Side-chain changes in an antibody Fv directed at a Tsuneonella carrier domain

The surface covered by this Fv is a patch of helices and loops, part acidic and part hydrophobic, on a carrier domain-containing protein from Tsuneonella. All structures and effects on binding described here come from structure prediction, not laboratory measurement.

Target sequence: MLESVGLGGDGDEAIAIENAFARFGVDVPIEDAPKWVTVGDVWSSLCRIVPRAPDQPDAFLRFCTALACESSVDPRLVDQDSRLLV

Starting Fv: VH: QVQLVESGGGVVQPGRSLRLSCASSGFNFKKGGMHWVRQPPGKGLEWVAFIRKDGNIKYYSDSVKGRFTISRDNSKNTVYLQMNSLRAEDTALYYCARLPVGFTLPGSKRYWGQGTLVTVSS VL: EIVLTQSPSSLSASVQDRVTITCRASQVISNSLAWFQQKPGKAPKLLIYAADNLQSGVPSRFRGSGSGTDFTLTISSLQPEDFATYYCQQNYGLPLTFGGGTKVDIK

Here is the predicted structure of the unmutated complex.
Amino acid sequence: MLESVGLGGDGDEAIAIENAFARFGVDVPIEDAPKWVTVGDVWSSLCRIVPRAPDQPDAFLRFCTALACESSVDPRLVDQDSRLLV
Amino acid sequence: QVQLVESGGGVVQPGRSLRLSCASSGFNFKKGGMHWVRQPPGKGLEWVAFIRKDGNIKYYSDSVKGRFTISRDNSKNTVYLQMNSLRAEDTALYYCARLPVGFTLPGSKRYWGQGTLVTVSS
Amino acid sequence: EIVLTQSPSSLSASVQDRVTITCRASQVISNSLAWFQQKPGKAPKLLIYAADNLQSGVPSRFRGSGSGTDFTLTISSLQPEDFATYYCQQNYGLPLTFGGGTKVDIK
Repeated sequence: MLESVGLGGDGDEAIAIENAFARFGVDVPIEDAPKWVTVGDVWSSLCRIVPRAPDQPDAFLRFCTALACESSVDPRLVDQDSRLLV
Repeated sequence: QVQLVESGGGVVQPGRSLRLSCASSGFNFKKGGMHWVRQPPGKGLEWVAFIRKDGNIKYYSDSVKGRFTISRDNSKNTVYLQMNSLRAEDTALYYCARLPVGFTLPGSKRYWGQGTLVTVSS
Repeated sequence: EIVLTQSPSSLSASVQDRVTITCRASQVISNSLAWFQQKPGKAPKLLIYAADNLQSGVPSRFRGSGSGTDFTLTISSLQPEDFATYYCQQNYGLPLTFGGGTKVDIK
């Protein structure tokens, strides 16, 4: 499992996170951002807003695929403990 | 250690051009975007331009749009500002910077250079 | 463009005074507001990010508060080294914008 999704911290993480929430039809809860260290932290915010997200087929993989779009990591190697930033 | 070193400033007449450079080291330059921010002597900070990590998407303040061009060379860890049709109001200390856009995570990076002075006067 | 209106533009205070600086945004920007300190001849230094999060290594006498449109930087006990100009800056969107600055002079 990857230590990090490999995002830079100067705007590319915002695009990746926006893309991930948009995949589930919702806006980014910007107020939660100071809590976001790992993929699991962002996933928890999504599940709060979209409680049925974990029930969708391959939901976590689809989430990680959207997060990885800016960093070119293999989303299948991402888990909830993976850090967002390098 | 992180360093951002701007260069290329100087004294020029209105209507002339200058090209600023910002050489960077000590961080992963190619993984993120870069900004130019300026500060007229004795005045506040004004954002100028931003370029994404791949160099394909660029943003400008209205005050410089059409006159200034931001660019980058990831192989040299350098960001540039080409300044054309310079005016007296462009007189400022020009910083290059790495700054977060959108929202801020724990560990989001912020780095500033020391600035390079551009003076536009007759 | 998001305009940040910062006040006061300058103030004088004594060591150990409580200092309050305000920043008002022309539109809702959630918590996407930072506070910077700038001393003469130096680049800005981050104090507070995301409205109320203290940057690592910054003294705890600095406190940010607010959300939406109204934000405050408070220095609970002013020290001689706090002589500087303070700027708010939004990163909710591009263009990034700064407040006009608050110069803090120590009596």

Numbering is sequential along each chain. Binder residues are marked VH or VL, and unmarked residues belong to the target. Initially, CDR-H3 residues VH F103, VH L105 and VH P106 lie against the surface around A33 and W36, while VH R52 and VH K53 form salt bridges with E70 and D12. Each variant is built on and compared with the baseline, the best design up to that point.

1. VH T104K in CDR-H3 is combined with VL N53F in CDR-L2. The threonine grazes A33 and P34, and the asparagine rests on P34. The predicted binding outlook is strongly negative. The variant cannot be placed on the target with confidence, so its contacts are unknown. Both replacements are larger and may crowd the area around P34, but their effects cannot be separated.

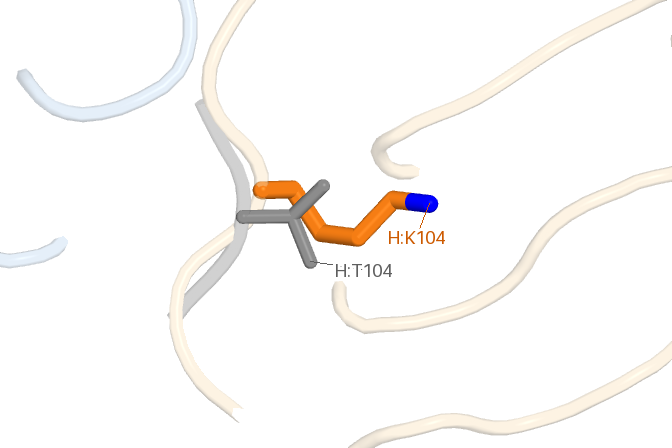
VH T104K, with the old side chain in gray and the new in orange; target residues, blue in these close-ups, are too distant to appear here. Here and below, any dashes link polar atoms that lie close in one sampled model; the discussion ignores those that don't recur across predictions.

2. VH L99F enlarges a CDR-H3 leucine that has no stable contact with the target. Under this change, predicted affinity holds steady, and the baseline stays. The phenylalanine brushes D10, and VH K109 gains a backbone-to-backbone hydrogen bond with G9. The ring appears to be accommodated without finding much to bury.

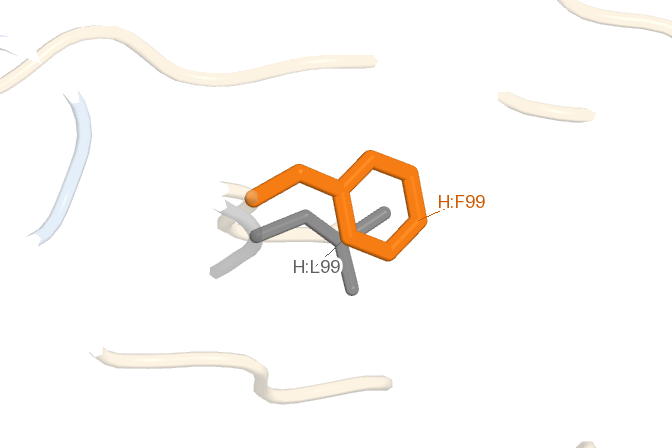
VH L99F, with no target residue near enough to draw.

3. VH P106D and VH S108G alter CDR-H3 together. The proline sits against P34, W36 and V37, while the serine just reaches L85. The modelled grip of this variant loosens sharply, and no reliable pose emerges. Aspartate would put a charge on a nonpolar patch, and both changes free the backbone, so lost packing and a floppier loop are each plausible causes.

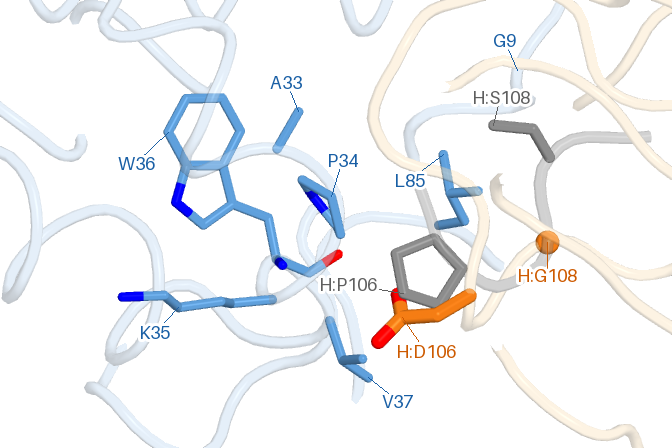
VH P106D and VH S108G, with target residues including P34, W36, V37 and L85.

4. VH L99S replaces the same noncontacting leucine with a small polar residue. The predicted outlook is neutral, and the change is not kept. The serine makes only a glancing contact with G9. Since leucine, phenylalanine and serine fare alike, this side chain probably contributes little to the interface.

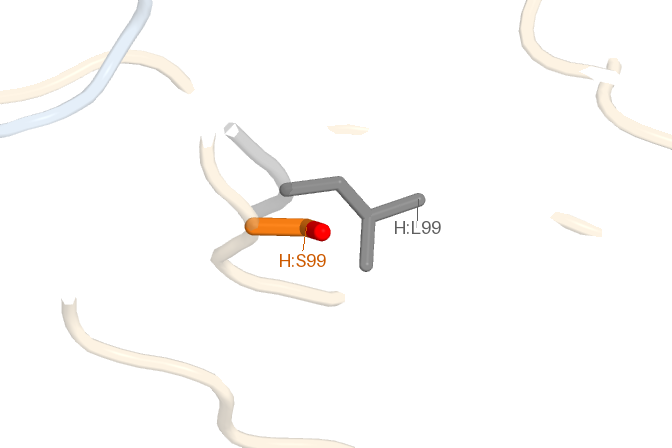
VH L99S, with no target residue in drawing range.

5. VH G55R in CDR-H2 accompanies VH L105I in CDR-H3. The glycine makes no lasting target contact, whereas the leucine nestles among E13, A33, W36, L84 and L85. Under these changes, predicted affinity goes up, and both enter the baseline. The isoleucine gains I17, gives up L84 and keeps the other neighbors. The arginine has no steady partner in this model. A better hydrophobic fit or added positive charge near an acidic target could each account for the gain.

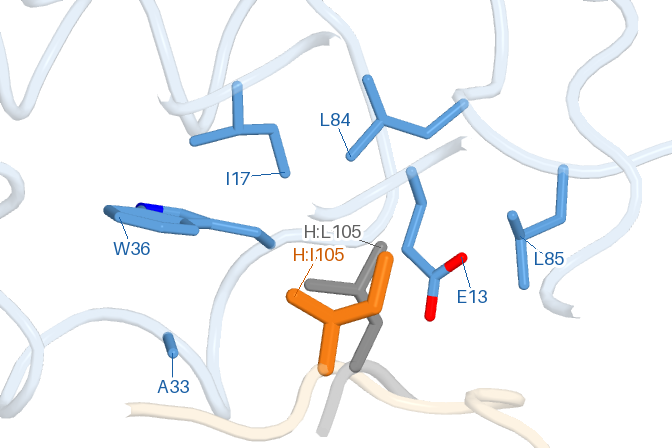
VH L105I, with target E13, I17, A33, W36, L84 and L85.

6. VH T104I makes a CDR-H3 position hydrophobic where threonine lightly touches A33 and P34. The modelled grip neither tightens nor loosens, so threonine stays. Isoleucine makes the same marginal contacts, which suggests that the hydroxyl is dispensable and that the added nonpolar surface goes unused.

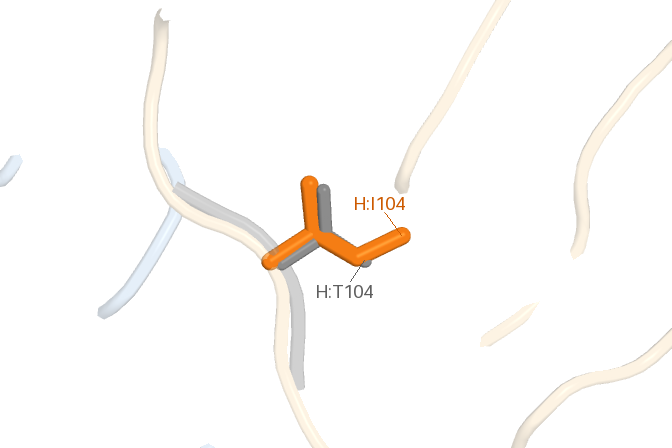
VH T104I, with no target residue close enough to show.

7. VH I105V shortens the side chain lying against E13, I17, A33, W36 and L85. The predicted outlook is neutral, and isoleucine is retained. Valine still meets E13, A33 and W36 but no longer packs against I17 or L85. The inner contacts thus seem sufficient, which cautions against crediting the gain in variant 5 to the I17 contact.

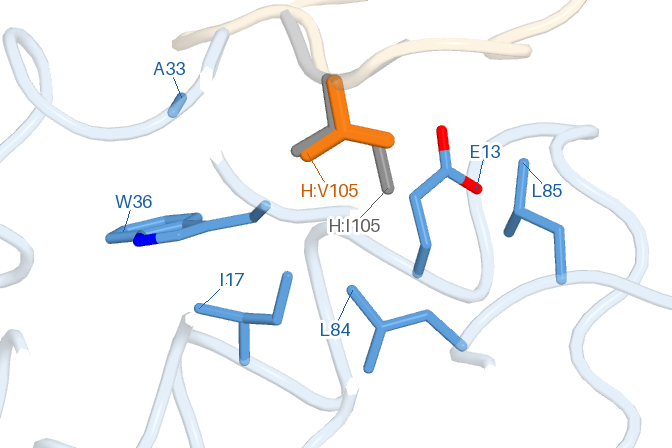
VH I105V, with target E13, I17, A33, W36, L84 and L85.

8. VH G107I in CDR-H3 is paired with VL N31D in CDR-L1. The glycine skims G9 and L85, and the asparagine hydrogen-bonds to the backbone of E31. Under this pair, predicted affinity falls steeply. The isoleucine leans on L85, but the aspartate only brushes I30, E31 and P34, and VH I105 loses E13. New backbone hydrogen bonds from VH K31 to G8 and VH K53 to D10 do not compensate. Aspartate lacks the amide donor and may be repelled by E31, while a branched residue may strain a turn suited to glycine. Either could be responsible.

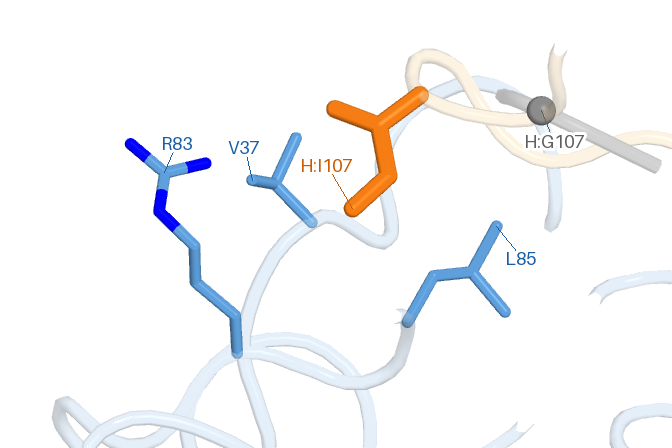
VH G107I, with target V37, R83 and L85.

9. VH V101L in CDR-H3 and VL L94Y in CDR-L3 enlarge residues that have no consistent contact with the target. The modelled grip of this variant tightens, and both changes are carried forward. Neither new side chain touches the target steadily in this model, so the contacts do not explain the gain or show which change supplies it.

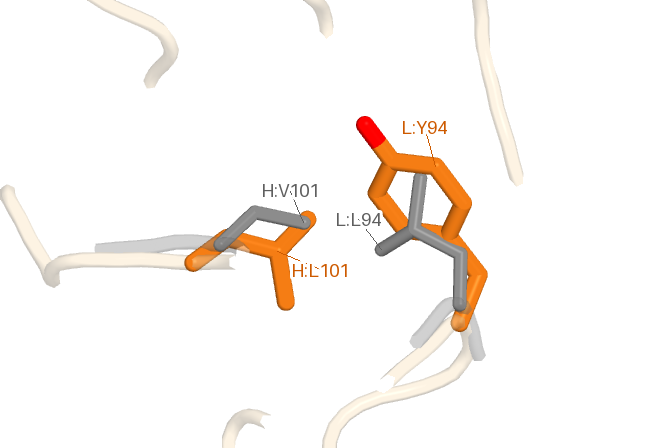
VH V101L and VL L94Y, with no target residue near enough to draw.

10. VH I57E introduces an acid at a CDR-H2 position with no stable target contact. The predicted outlook is neutral, and the baseline stands. The glutamate also finds no partner, although VH K31 gains a hydrogen bond to the backbone of E70. Negative charge is probably tolerated here because it stays clear of the target's acids.

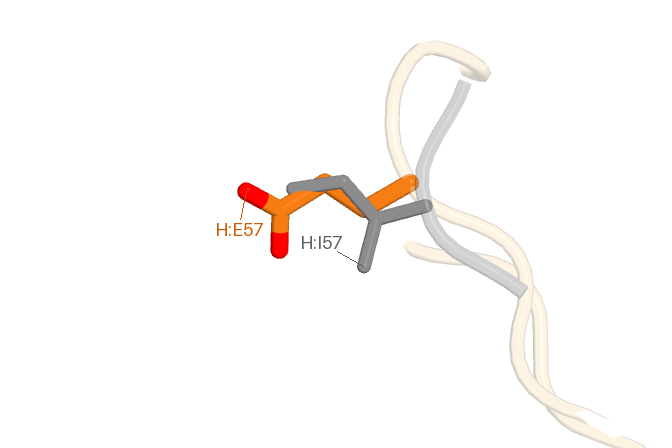
VH I57E, with no target residue in drawing range.

11. VH F27H in CDR-H1 is combined with VH R98N in CDR-H3. The phenylalanine lies against D10, and the arginine hydrogen-bonds to its backbone. Under these changes, predicted affinity goes down. Histidine loses the contact and asparagine scarcely reaches D10. VH N28 and VH K109 also release D10, and VL A50 leaves P34. Salt bridges appear from VH R52 to E18 and VH K53 to E70, and VH I105 meets L84. These apparently cannot offset the weakened hold on the D10 loop, to which either change may contribute.

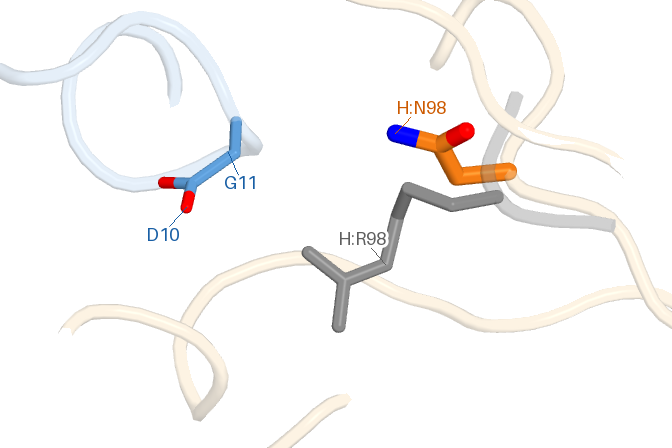
VH R98N, with target D10 and G11.

12. VH F27Y adds a hydroxyl to the ring resting on D10, and VH T104S trims the residue grazing A33 and P34. The modelled grip loosens. Serine keeps the same light contacts, but tyrosine no longer holds D10. VH N28 and VH R98 lose their hydrogen bonds to D10, and VH K53 leaves I15, while VH I105 gains L84. As in variant 11, replacing VH F27 coincides with disruption around D10. This suggests a role for phenylalanine, although neither variant isolates it.

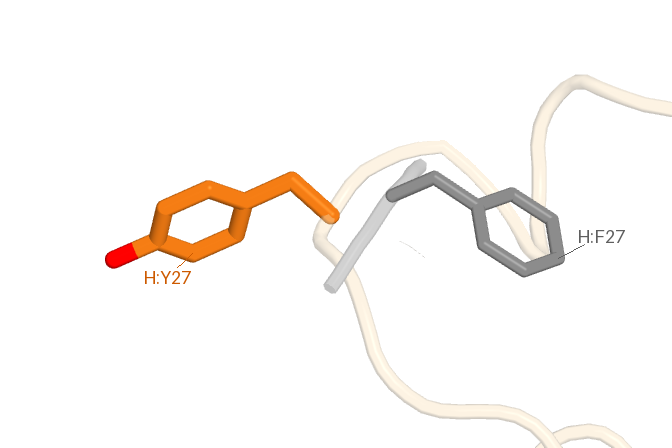
VH F27Y, with the old binder laid onto the new pose and no target residue close enough to show.

13. VH I105P and VH S108T both lie in CDR-H3. The isoleucine contacts E13, I17, A33, W36 and L85, and in this baseline the serine hydrogen-bonds to E13. The predicted outlook is strongly negative. Proline keeps only W36, which VH P106 now also meets. Threonine loses the hydrogen bond and merely brushes L85, and VH K31 comes off D12. Neither position now engages E13. Consecutive prolines may distort the loop, or threonine's methyl may misdirect its hydroxyl.

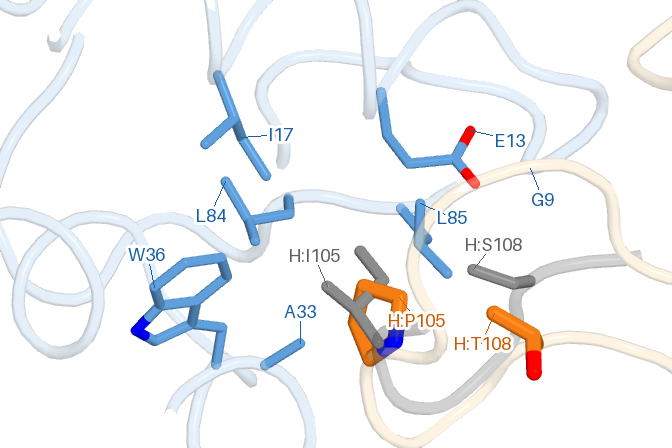
VH I105P and VH S108T, with target residues including E13, I17, A33, W36 and L85.

14. VH K53I removes a charge from CDR-H2. The lysine, which began paired with D12, lies against I15 in the current baseline. Under this change, predicted affinity goes up, and the variant becomes the baseline. Isoleucine itself makes no steady contact. Instead, VH D54 settles on I15, VH R52 forms a salt bridge with E18, and VH K31 gains a backbone-to-backbone hydrogen bond with D12. Meanwhile VH N28 loses its bond to D10, VH F103 leaves E18 and VH I105 leaves I17. The benefit is probably indirect, arising from how the neighboring residues resettle.

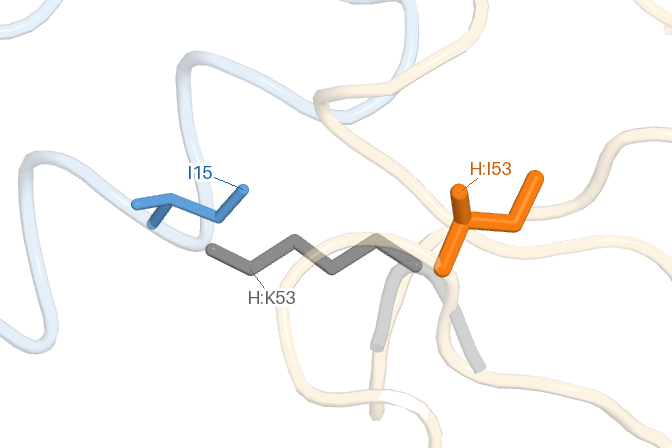
VH K53I, with target I15.

15. VH K31Y replaces a CDR-H1 lysine that lies against D12 and E70, hydrogen-bonds to the backbone of each and forms a salt bridge with E70. The modelled grip loosens. Tyrosine contacts D12, I15 and E70 and hydrogen-bonds to E70, but the salt bridge and backbone bonds are gone. VH Y111 gains a hydrogen bond to D10, while VH K109 leaves D10 and VL Y49 leaves P34. A flexible cation evidently suits this acidic spot better than a neutral ring.

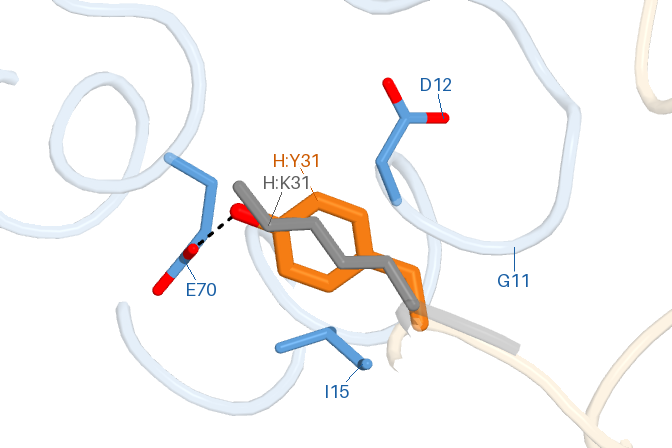
VH K31Y, with target G11, D12, I15 and E70.

16. VH N28V changes a CDR-H1 asparagine that now only grazes D10. The predicted outlook is neutral, and the change is not adopted. Valine has no stable contact, and VH D54 loses its packing against I15. Both lost contacts therefore appear to matter little.

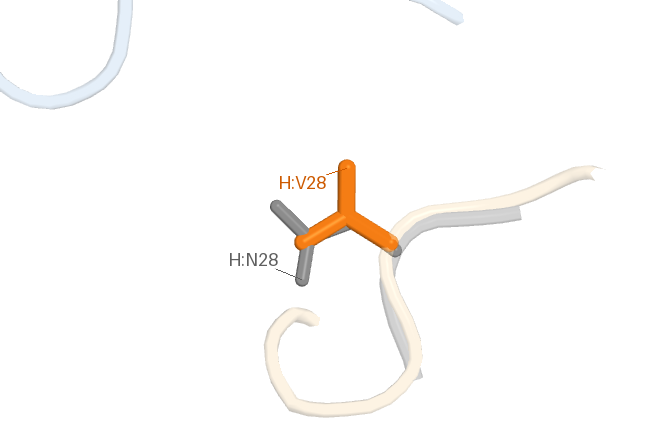
VH N28V, with no target residue near enough to draw.

17. VH R55H in CDR-H2 is paired with VL S32Y in CDR-L1. The arginine by now forms a salt bridge with E18, and the serine lightly touches I30. Under these changes, predicted affinity goes down. Tyrosine packs against I30, but histidine has no steady partner, VH D54 leaves I15 and VL Y49 leaves P34. Shorter and mostly uncharged, histidine is probably a poor substitute beside E18, though the bulky tyrosine may also shift the light chain.

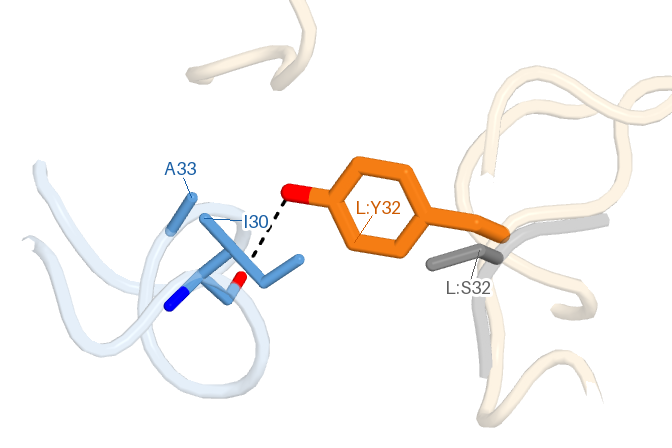
VL S32Y, with target I30 and A33.

The best design overall is variant 14, which carries VH K53I, VH G55R, VH V101L, VH L105I and VL L94Y. Its interface is modelled with confidence, and it is predicted to bind far better than the starting Fv.

Final Fv: VH: QVQLVESGGGVVQPGRSLRLSCASSGFNFKKGGMHWVRQPPGKGLEWVAFIRIDRNIKYYSDSVKGRFTISRDNSKNTVYLQMNSLRAEDTALYYCARLPLGFTIPGSKRYWGQGTLVTVSS VL: EIVLTQSPSSLSASVQDRVTITCRASQVISNSLAWFQQKPGKAPKLLIYAADNLQSGVPSRFRGSGSGTDFTLTISSLQPEDFATYYCQQNYGYPLTFGGGTKVDIK

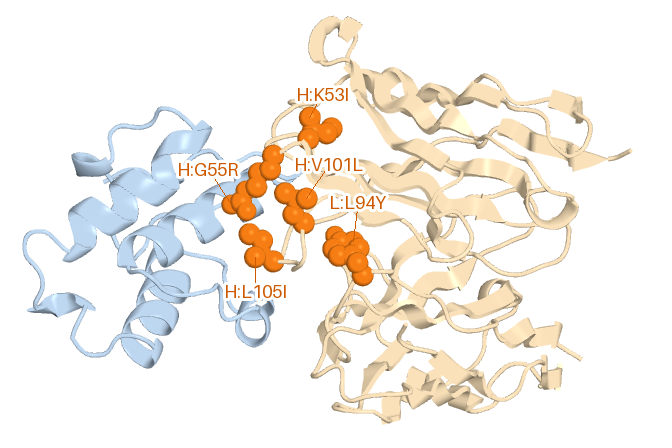
The final complex, with the target in pale blue, the binder in pale orange and side chains that differ from the start as orange spheres.

The predictions favor a hydrophobic CDR-H3 at the center of this interface. VH F103, never varied here, covers A14, I17, V28, I30, A33 and W36. VH L101 meets A14 and I15 in the final model, and VH P106 rests on P34 and V37. VH position 105 suits a branched aliphatic residue against E13, A33 and W36, with valine serving about as well as isoleucine.

Around that center, the models favor cations and hydrogen-bond donors facing the target's acids: VH K31 at D12 and E70, VH R52 and VH R55 at E18, and VH S108 at E13. VH F27, VH R98 and VH K109 hold the loop around D10. The light chain adds a hydrogen bond from VL S30 to E31 and packing of VL Y49 and VL N53 against P34. Positive charge is not preferred everywhere, since isoleucine outperforms lysine at VH position 53, and VH positions 28, 57 and 99 tolerate the single changes tried.

The clearest single change to avoid is tyrosine in place of VH K31. Paired changes also argue, less directly, against disturbing VH residues 106 to 108, putting proline at VH position 105, adding bulk beside P34, placing an acid near E31, or replacing VH F27, VH R55 or VH R98.